Antibody replacements at the surface of a MerR family regulator

The surface this antibody Fv covers is a helical patch rich in glutamate and arginine, together with an adjoining loop that exposes its backbone and ends in an aspartate and an arginine. It belongs to a MerR family transcriptional regulator from Nitrospirota. All structures here are computed, so read every effect on binding as a prediction rather than a measurement.

Target: MPKSESIQRWVIYKQDDSGEEVCCLTLEGLARFSRLPLSSVRRMQEEGLISPMAGADRLFPQEMIRRIVKIERLRTQLQIDLGGVEVILRLLDRMELLERELAALRRERPFP

Starting Fv: VH: EVQLQQSGPELVKPGASVKMSCKASGYTFTGHRMHWVKQKPGQGLEWIGYIYPKNGDTKYNEKFKGKATLTSDKSSSTAYMELSSLTSEDSAVYYCARDPLFRYWGQGTLVTVSA VL: DIVMTQSPATLSVTPGDRVSLSCRASQSIEDDLHWYRQKSHESPRLLIKYATTLQSGIPSRFSGSGSGSDFTLSINSVEPEDVGVYYCQNGYDLPLTFGSGTKLEIK

H: and L: mark the antibody's heavy and light chains, and residues without a prefix belong to the target. Numbering runs sequentially along each chain instead of following an antibody scheme. Each design is built on, and compared with, the best one so far, called the template.

The first design makes the replacement H:Y52R in CDR-H2, where the tyrosine lies against S51 and hydrogen bonds to it. It scores about level with the starting Fv, which remains the template. The arginine bonds to the backbone of P52 and M53 instead, while H:R33 stops packing against P52 and H:R103 loses its salt bridge to E47. The gains and losses may simply cancel.

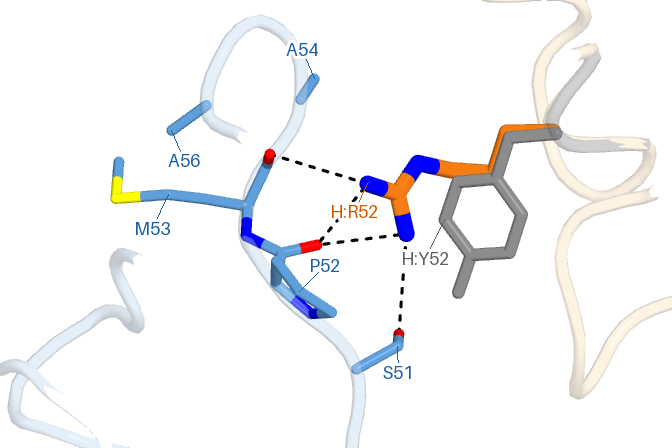
H:Y52R beside S51, P52 and M53, with the old side chain in gray, the new one in orange and target residues in blue. Only one of the repeated predictions is pictured each time, with dashes for its possible hydrogen bonds; only those that persist from model to model count as bonds in the text.

H:T28E/H:R98E changes a threonine that hydrogen bonds to E86 and an arginine that bonds to the backbone of E46. The pair is predicted to diminish binding and is dropped. No reliable pose emerges, so the new contacts are unknown. Swapping hydrogen bond donors for acids beside target glutamates plausibly causes repulsion, though neither replacement can be singled out.

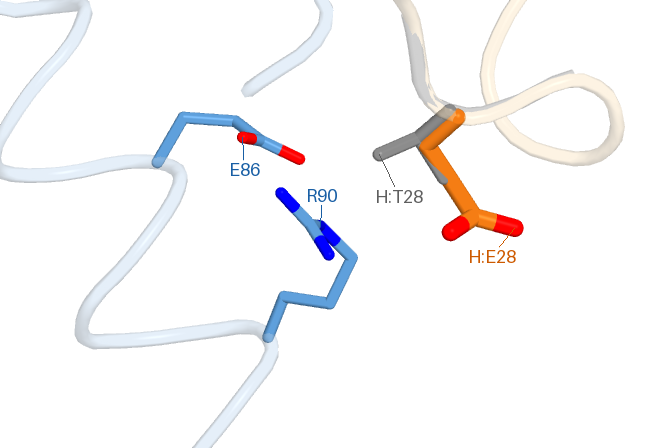
H:T28E near E86 and R90, with the variant overlaid on the template's pose.

In CDR-L1, L:D31N turns the aspartate that forms a salt bridge with R42 into its neutral amide. This design scores far below the template, and its position on the target is uncertain. Because the two side chains are nearly the same size, the missing negative charge is the likely cause.

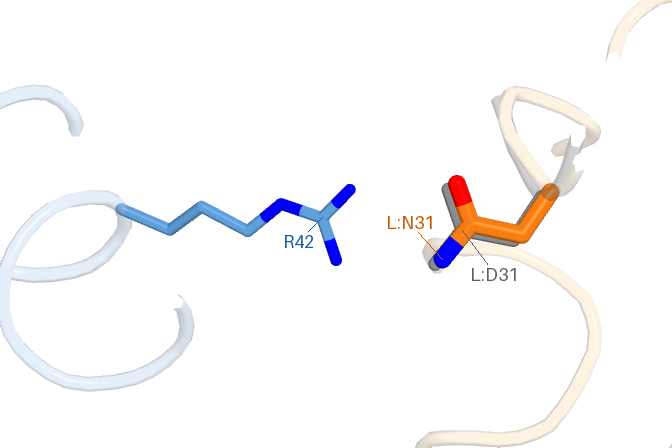
L:D31N and R42, with the variant placed in the template's pose.

H:R33K/L:Y50F combines two conservative replacements. H:R33 rests on P52 and hydrogen bonds to the backbone of M53 and A56, while L:Y50 lies against R42. Together they are predicted to diminish binding sharply, and the model offers no trustworthy arrangement. Lysine may be unable to span the backbone sites that arginine's broad guanidinium reaches, but the lost tyrosine hydroxyl could also matter.

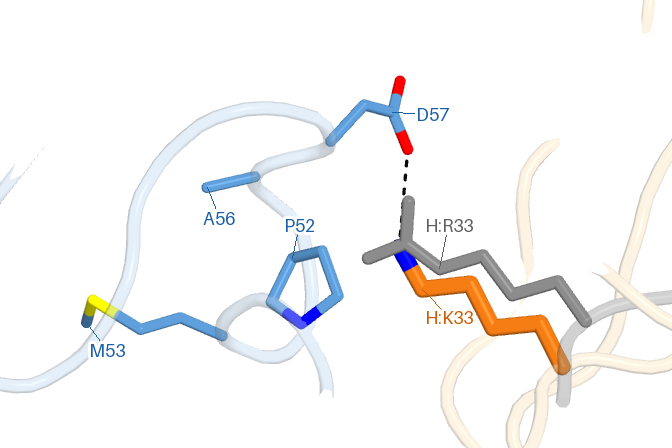
H:R33K alongside P52, M53, A56 and D57.

H:Y50R/L:Y50R puts arginine in both chains. The heavy chain tyrosine only grazes D57, whereas the light chain one supports R42. The result scores far below the template, with no dependable pose to inspect. A positive charge facing R42 is a reasonable suspect, although the heavy chain replacement may contribute.

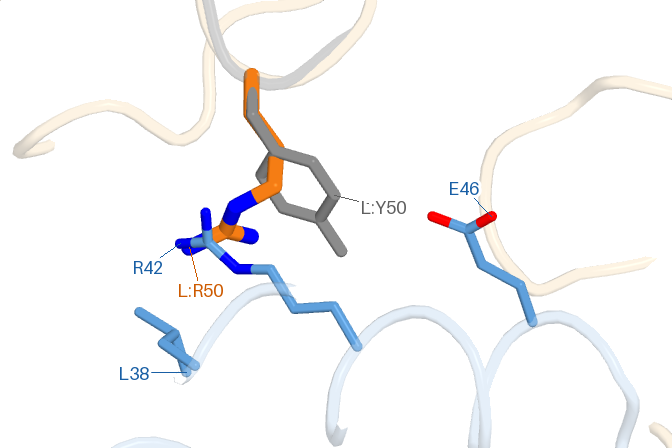
L:Y50R among L38, R42 and E46, superimposed on the template's pose.

L:Y50E, on its own, trades that same ring against R42 for an acid. It is predicted to diminish binding greatly, so the starting Fv is still the template. The complex cannot be modeled with confidence. One reading is that R42 needs an aromatic face here, which an opposite charge cannot replace, and nearby E46 may also repel the glutamate.

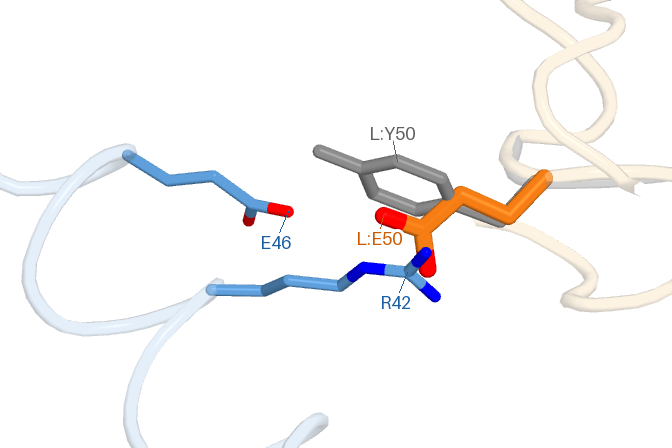
L:Y50E with R42 and E46, shown in the template's pose.

H:Y52H returns to the tyrosine that packs and hydrogen bonds at S51. This design scores above the template and takes its place. Histidine keeps the hydrogen bond without the packing, and the salt bridge from H:R103 to E47 disappears. Those contacts do not explain the gain, though a compact polar ring may fit beside the loop more easily than tyrosine or arginine.

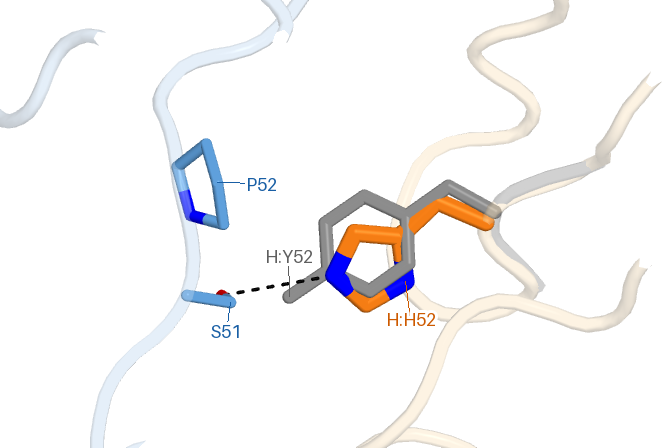
H:Y52H next to S51 and P52.

L:E30H/L:D32Y replaces two acids in CDR-L1. L:E30 sits near the similarly charged E28, and L:D32, which paired with R58 in the starting Fv, has no stable partner in the current template. The combination is predicted to boost binding, and both replacements are carried forward. L:H30 now leans on R9, L:Y32 lies against E28 and hydrogen bonds to it, and L:D93 gains a salt bridge with R58. Less repulsion around E28 and added packing probably help, but the credit cannot be divided.

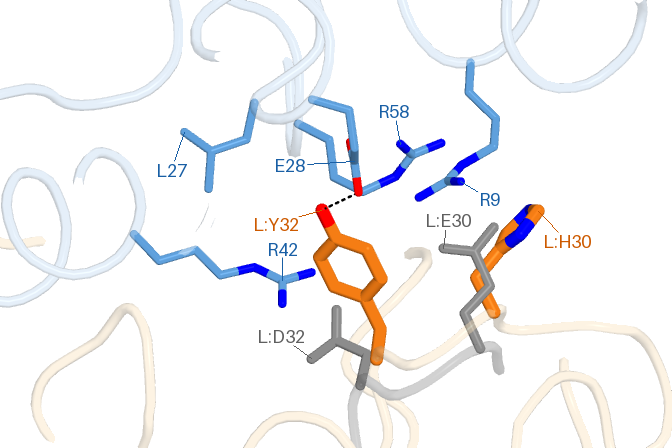
L:E30H/L:D32Y with R9, L27, E28, R42 and R58.

L:D93E lengthens the CDR-L3 acid that pairs with R58 while sitting close to the negative D57. It scores below the template and is set aside. The glutamate loses the bridge and ends up near another acid, E5, although hydrogen bonds appear from H:Y50 to the G55 backbone and from L:Y92 to R58. The longer side chain seems to carry its charge to a place where nothing offsets the repulsion.

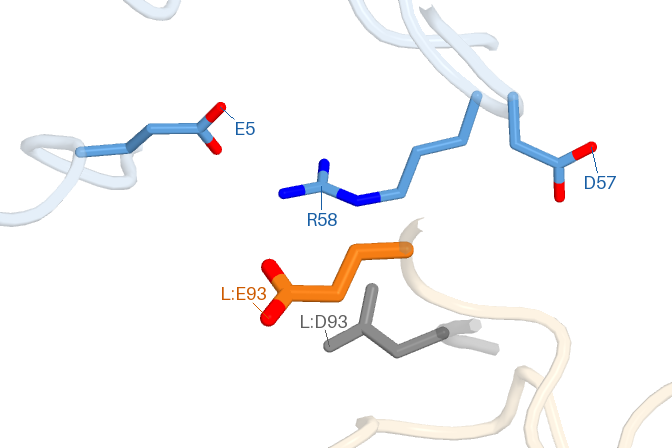
L:D93E in relation to E5, D57 and R58.

H:L101F/L:Y92G enlarges a leucine that rests on E46 and strips the ring from a tyrosine that lies against R58 and bonds to it through its own backbone. The change is predicted to diminish binding and is not kept. Phenylalanine still meets E46, and glycine retains the backbone bond but not the packing. Elsewhere, L:Y32 settles against R58, H:Y50 bonds to the G55 backbone and H:H32 loses its packing with E47. Removing the ring beside R58 could be the cost, as could extra bulk in CDR-H3.

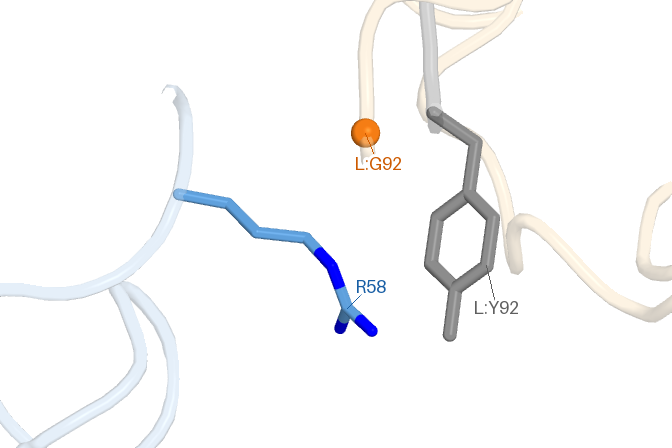
L:Y92G beside R58.

L:L94S alters a leucine whose side chain lies against D57 and whose backbone hydrogen bonds to it. Scoring above the template, this design becomes the new one. Serine keeps the backbone bond and adds one from its hydroxyl. H:K59 also gains a salt bridge to D57, H:R33 regains its bond to the M53 backbone, and L:Y32 packs against R58. A small hydrogen bond donor probably suits the carboxylate better than a greasy neighbor does.

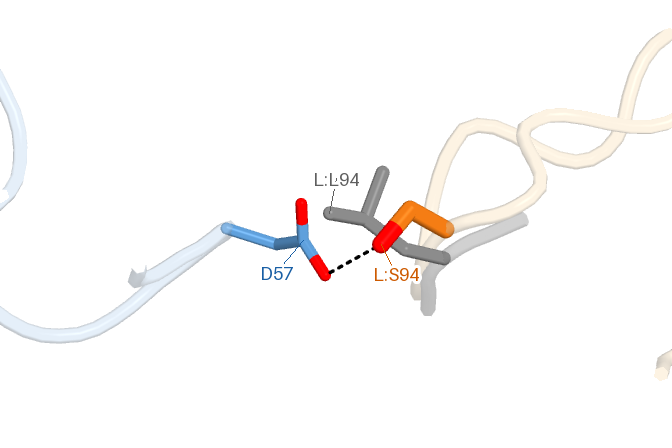
L:L94S facing D57.

With that serine in place, L:D93Q neutralizes the aspartate that bridges to R58 and lies near D57. Predicted binding is essentially unchanged, and the template keeps its aspartate. Glutamine merely brushes D57, so an attraction and a repulsion seem to vanish together. This suggests that the trouble with L:D93E is a misplaced charge more than the lost bridge alone.

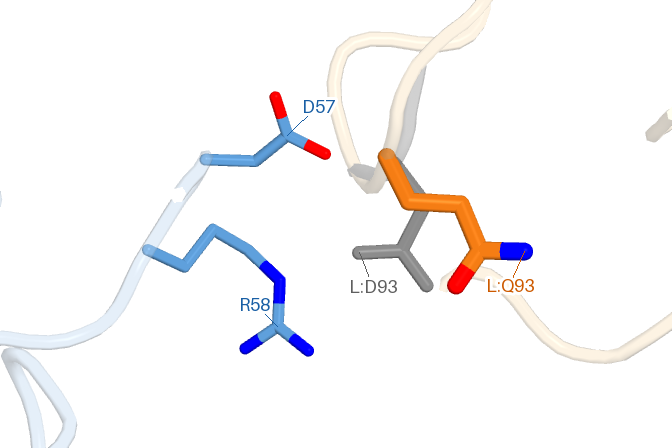
L:D93Q with D57 and R58.

H:R33Y/L:D31E changes both the arginine that holds P52 and the backbone of M53 and A56, and the aspartate paired with R42. The design scores far below the template. The Fv adopts a different pose, in which H:Y33 rests on A54 and L:E31 still forms a salt bridge with R42. Losing the arginine's backbone bonds is a plausible cause, consistent with the lysine design, but neither design changes H:R33 alone.

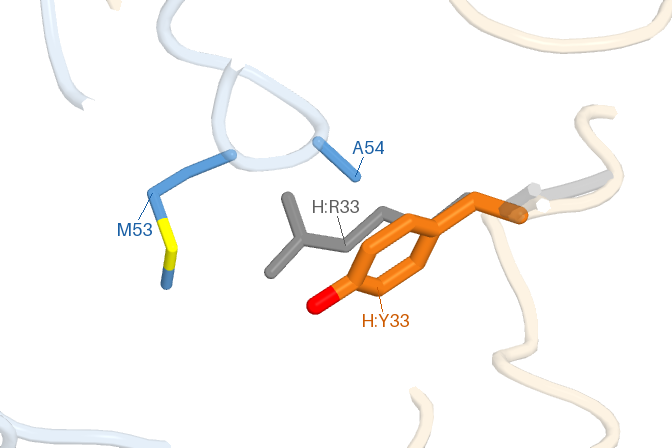
H:R33Y near M53 and A54, with the earlier antibody overlaid on the new pose.

H:N55D adds a charge in CDR-H2, where the asparagine makes only glancing contact with A54. It scores on a par with the template and is not adopted. The aspartate is just as peripheral, which probably explains the indifference, even though L:K49 loses its packing against E46.

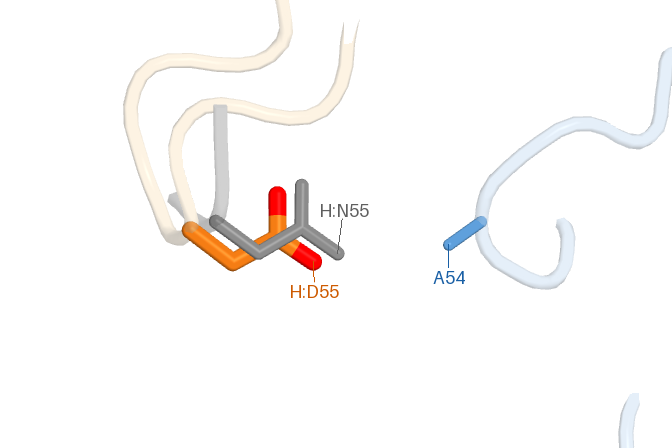
H:N55D near A54.

H:G31Y puts a large ring on a CDR-H1 glycine that scarcely reaches G48 and S51. Predicted binding stays about the same, and so the template stands. The tyrosine packs against G48, E86 and R90 and hydrogen bonds to the R90 backbone and the target's D93. These added contacts do not account for the flat result; perhaps burying charged groups costs as much as it returns.

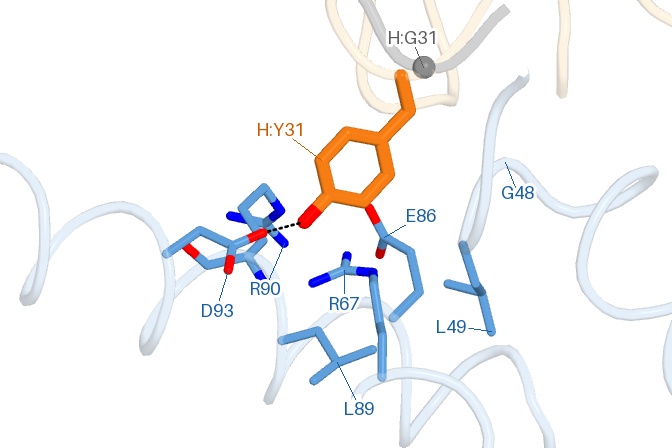
H:G31Y with G48, E86, R90 and the target's D93.

Next door, H:H32E replaces a histidine that lies across E47 and G48. This is predicted to diminish binding by a wide margin. The glutamate still touches G48 and hydrogen bonds to its backbone, but no longer packs against E47. An acid so near E46 and E47 likely costs far more than that bond provides.

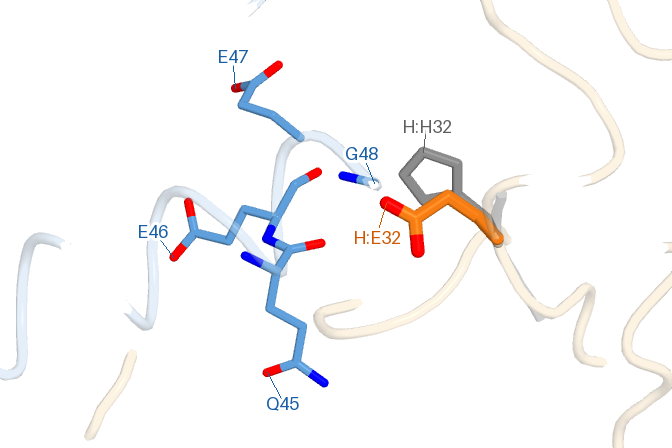
H:H32E alongside Q45, E46, E47 and G48.

The best design overall carries H:Y52H/L:E30H/L:D32Y/L:L94S. It scores far above the starting Fv, and its interface is modeled with confidence.

Final Fv: VH: EVQLQQSGPELVKPGASVKMSCKASGYTFTGHRMHWVKQKPGQGLEWIGYIHPKNGDTKYNEKFKGKATLTSDKSSSTAYMELSSLTSEDSAVYYCARDPLFRYWGQGTLVTVSA VL: DIVMTQSPATLSVTPGDRVSLSCRASQSIHDYLHWYRQKSHESPRLLIKYATTLQSGIPSRFSGSGSGSDFTLSINSVEPEDVGVYYCQNGYDSPLTFGSGTKLEIK

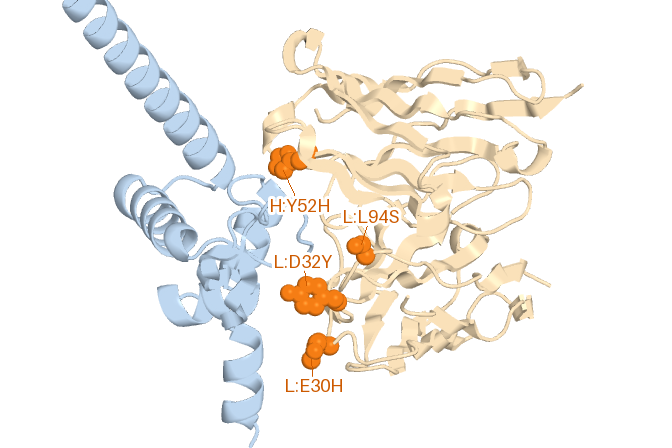
The whole final complex, with the target in pale blue, the antibody in pale orange and side chains that differ from the start as orange spheres.

On this target's helices, the predictions favor an acid at L:D31 and an aromatic ring at L:Y50 to hold R42, each supported by a single replacement. The acidic stretch at E46 and E47 is met by the ring of H:H32, the nonpolar H:P100 and H:L101, and the positive L:K49. H:T28 supplies a small hydroxyl for E86 and R90, and near R9 and E28 the pairing of L:H30 with L:Y32 is preferred to two acids.

Along the loop, the predictions favor hydrogen bonding side chains: a compact histidine at H:52 for S51, serine at L:94 with H:K59 for D57, and probably arginine at H:33 for the exposed backbone. Tyrosines at L:32 and L:92 pack against R58, though neither is tested alone. The changes to avoid are placing new acids beside the target's glutamates and taking away either partner of R42. Extra contacts at the rim do not by themselves improve predicted binding.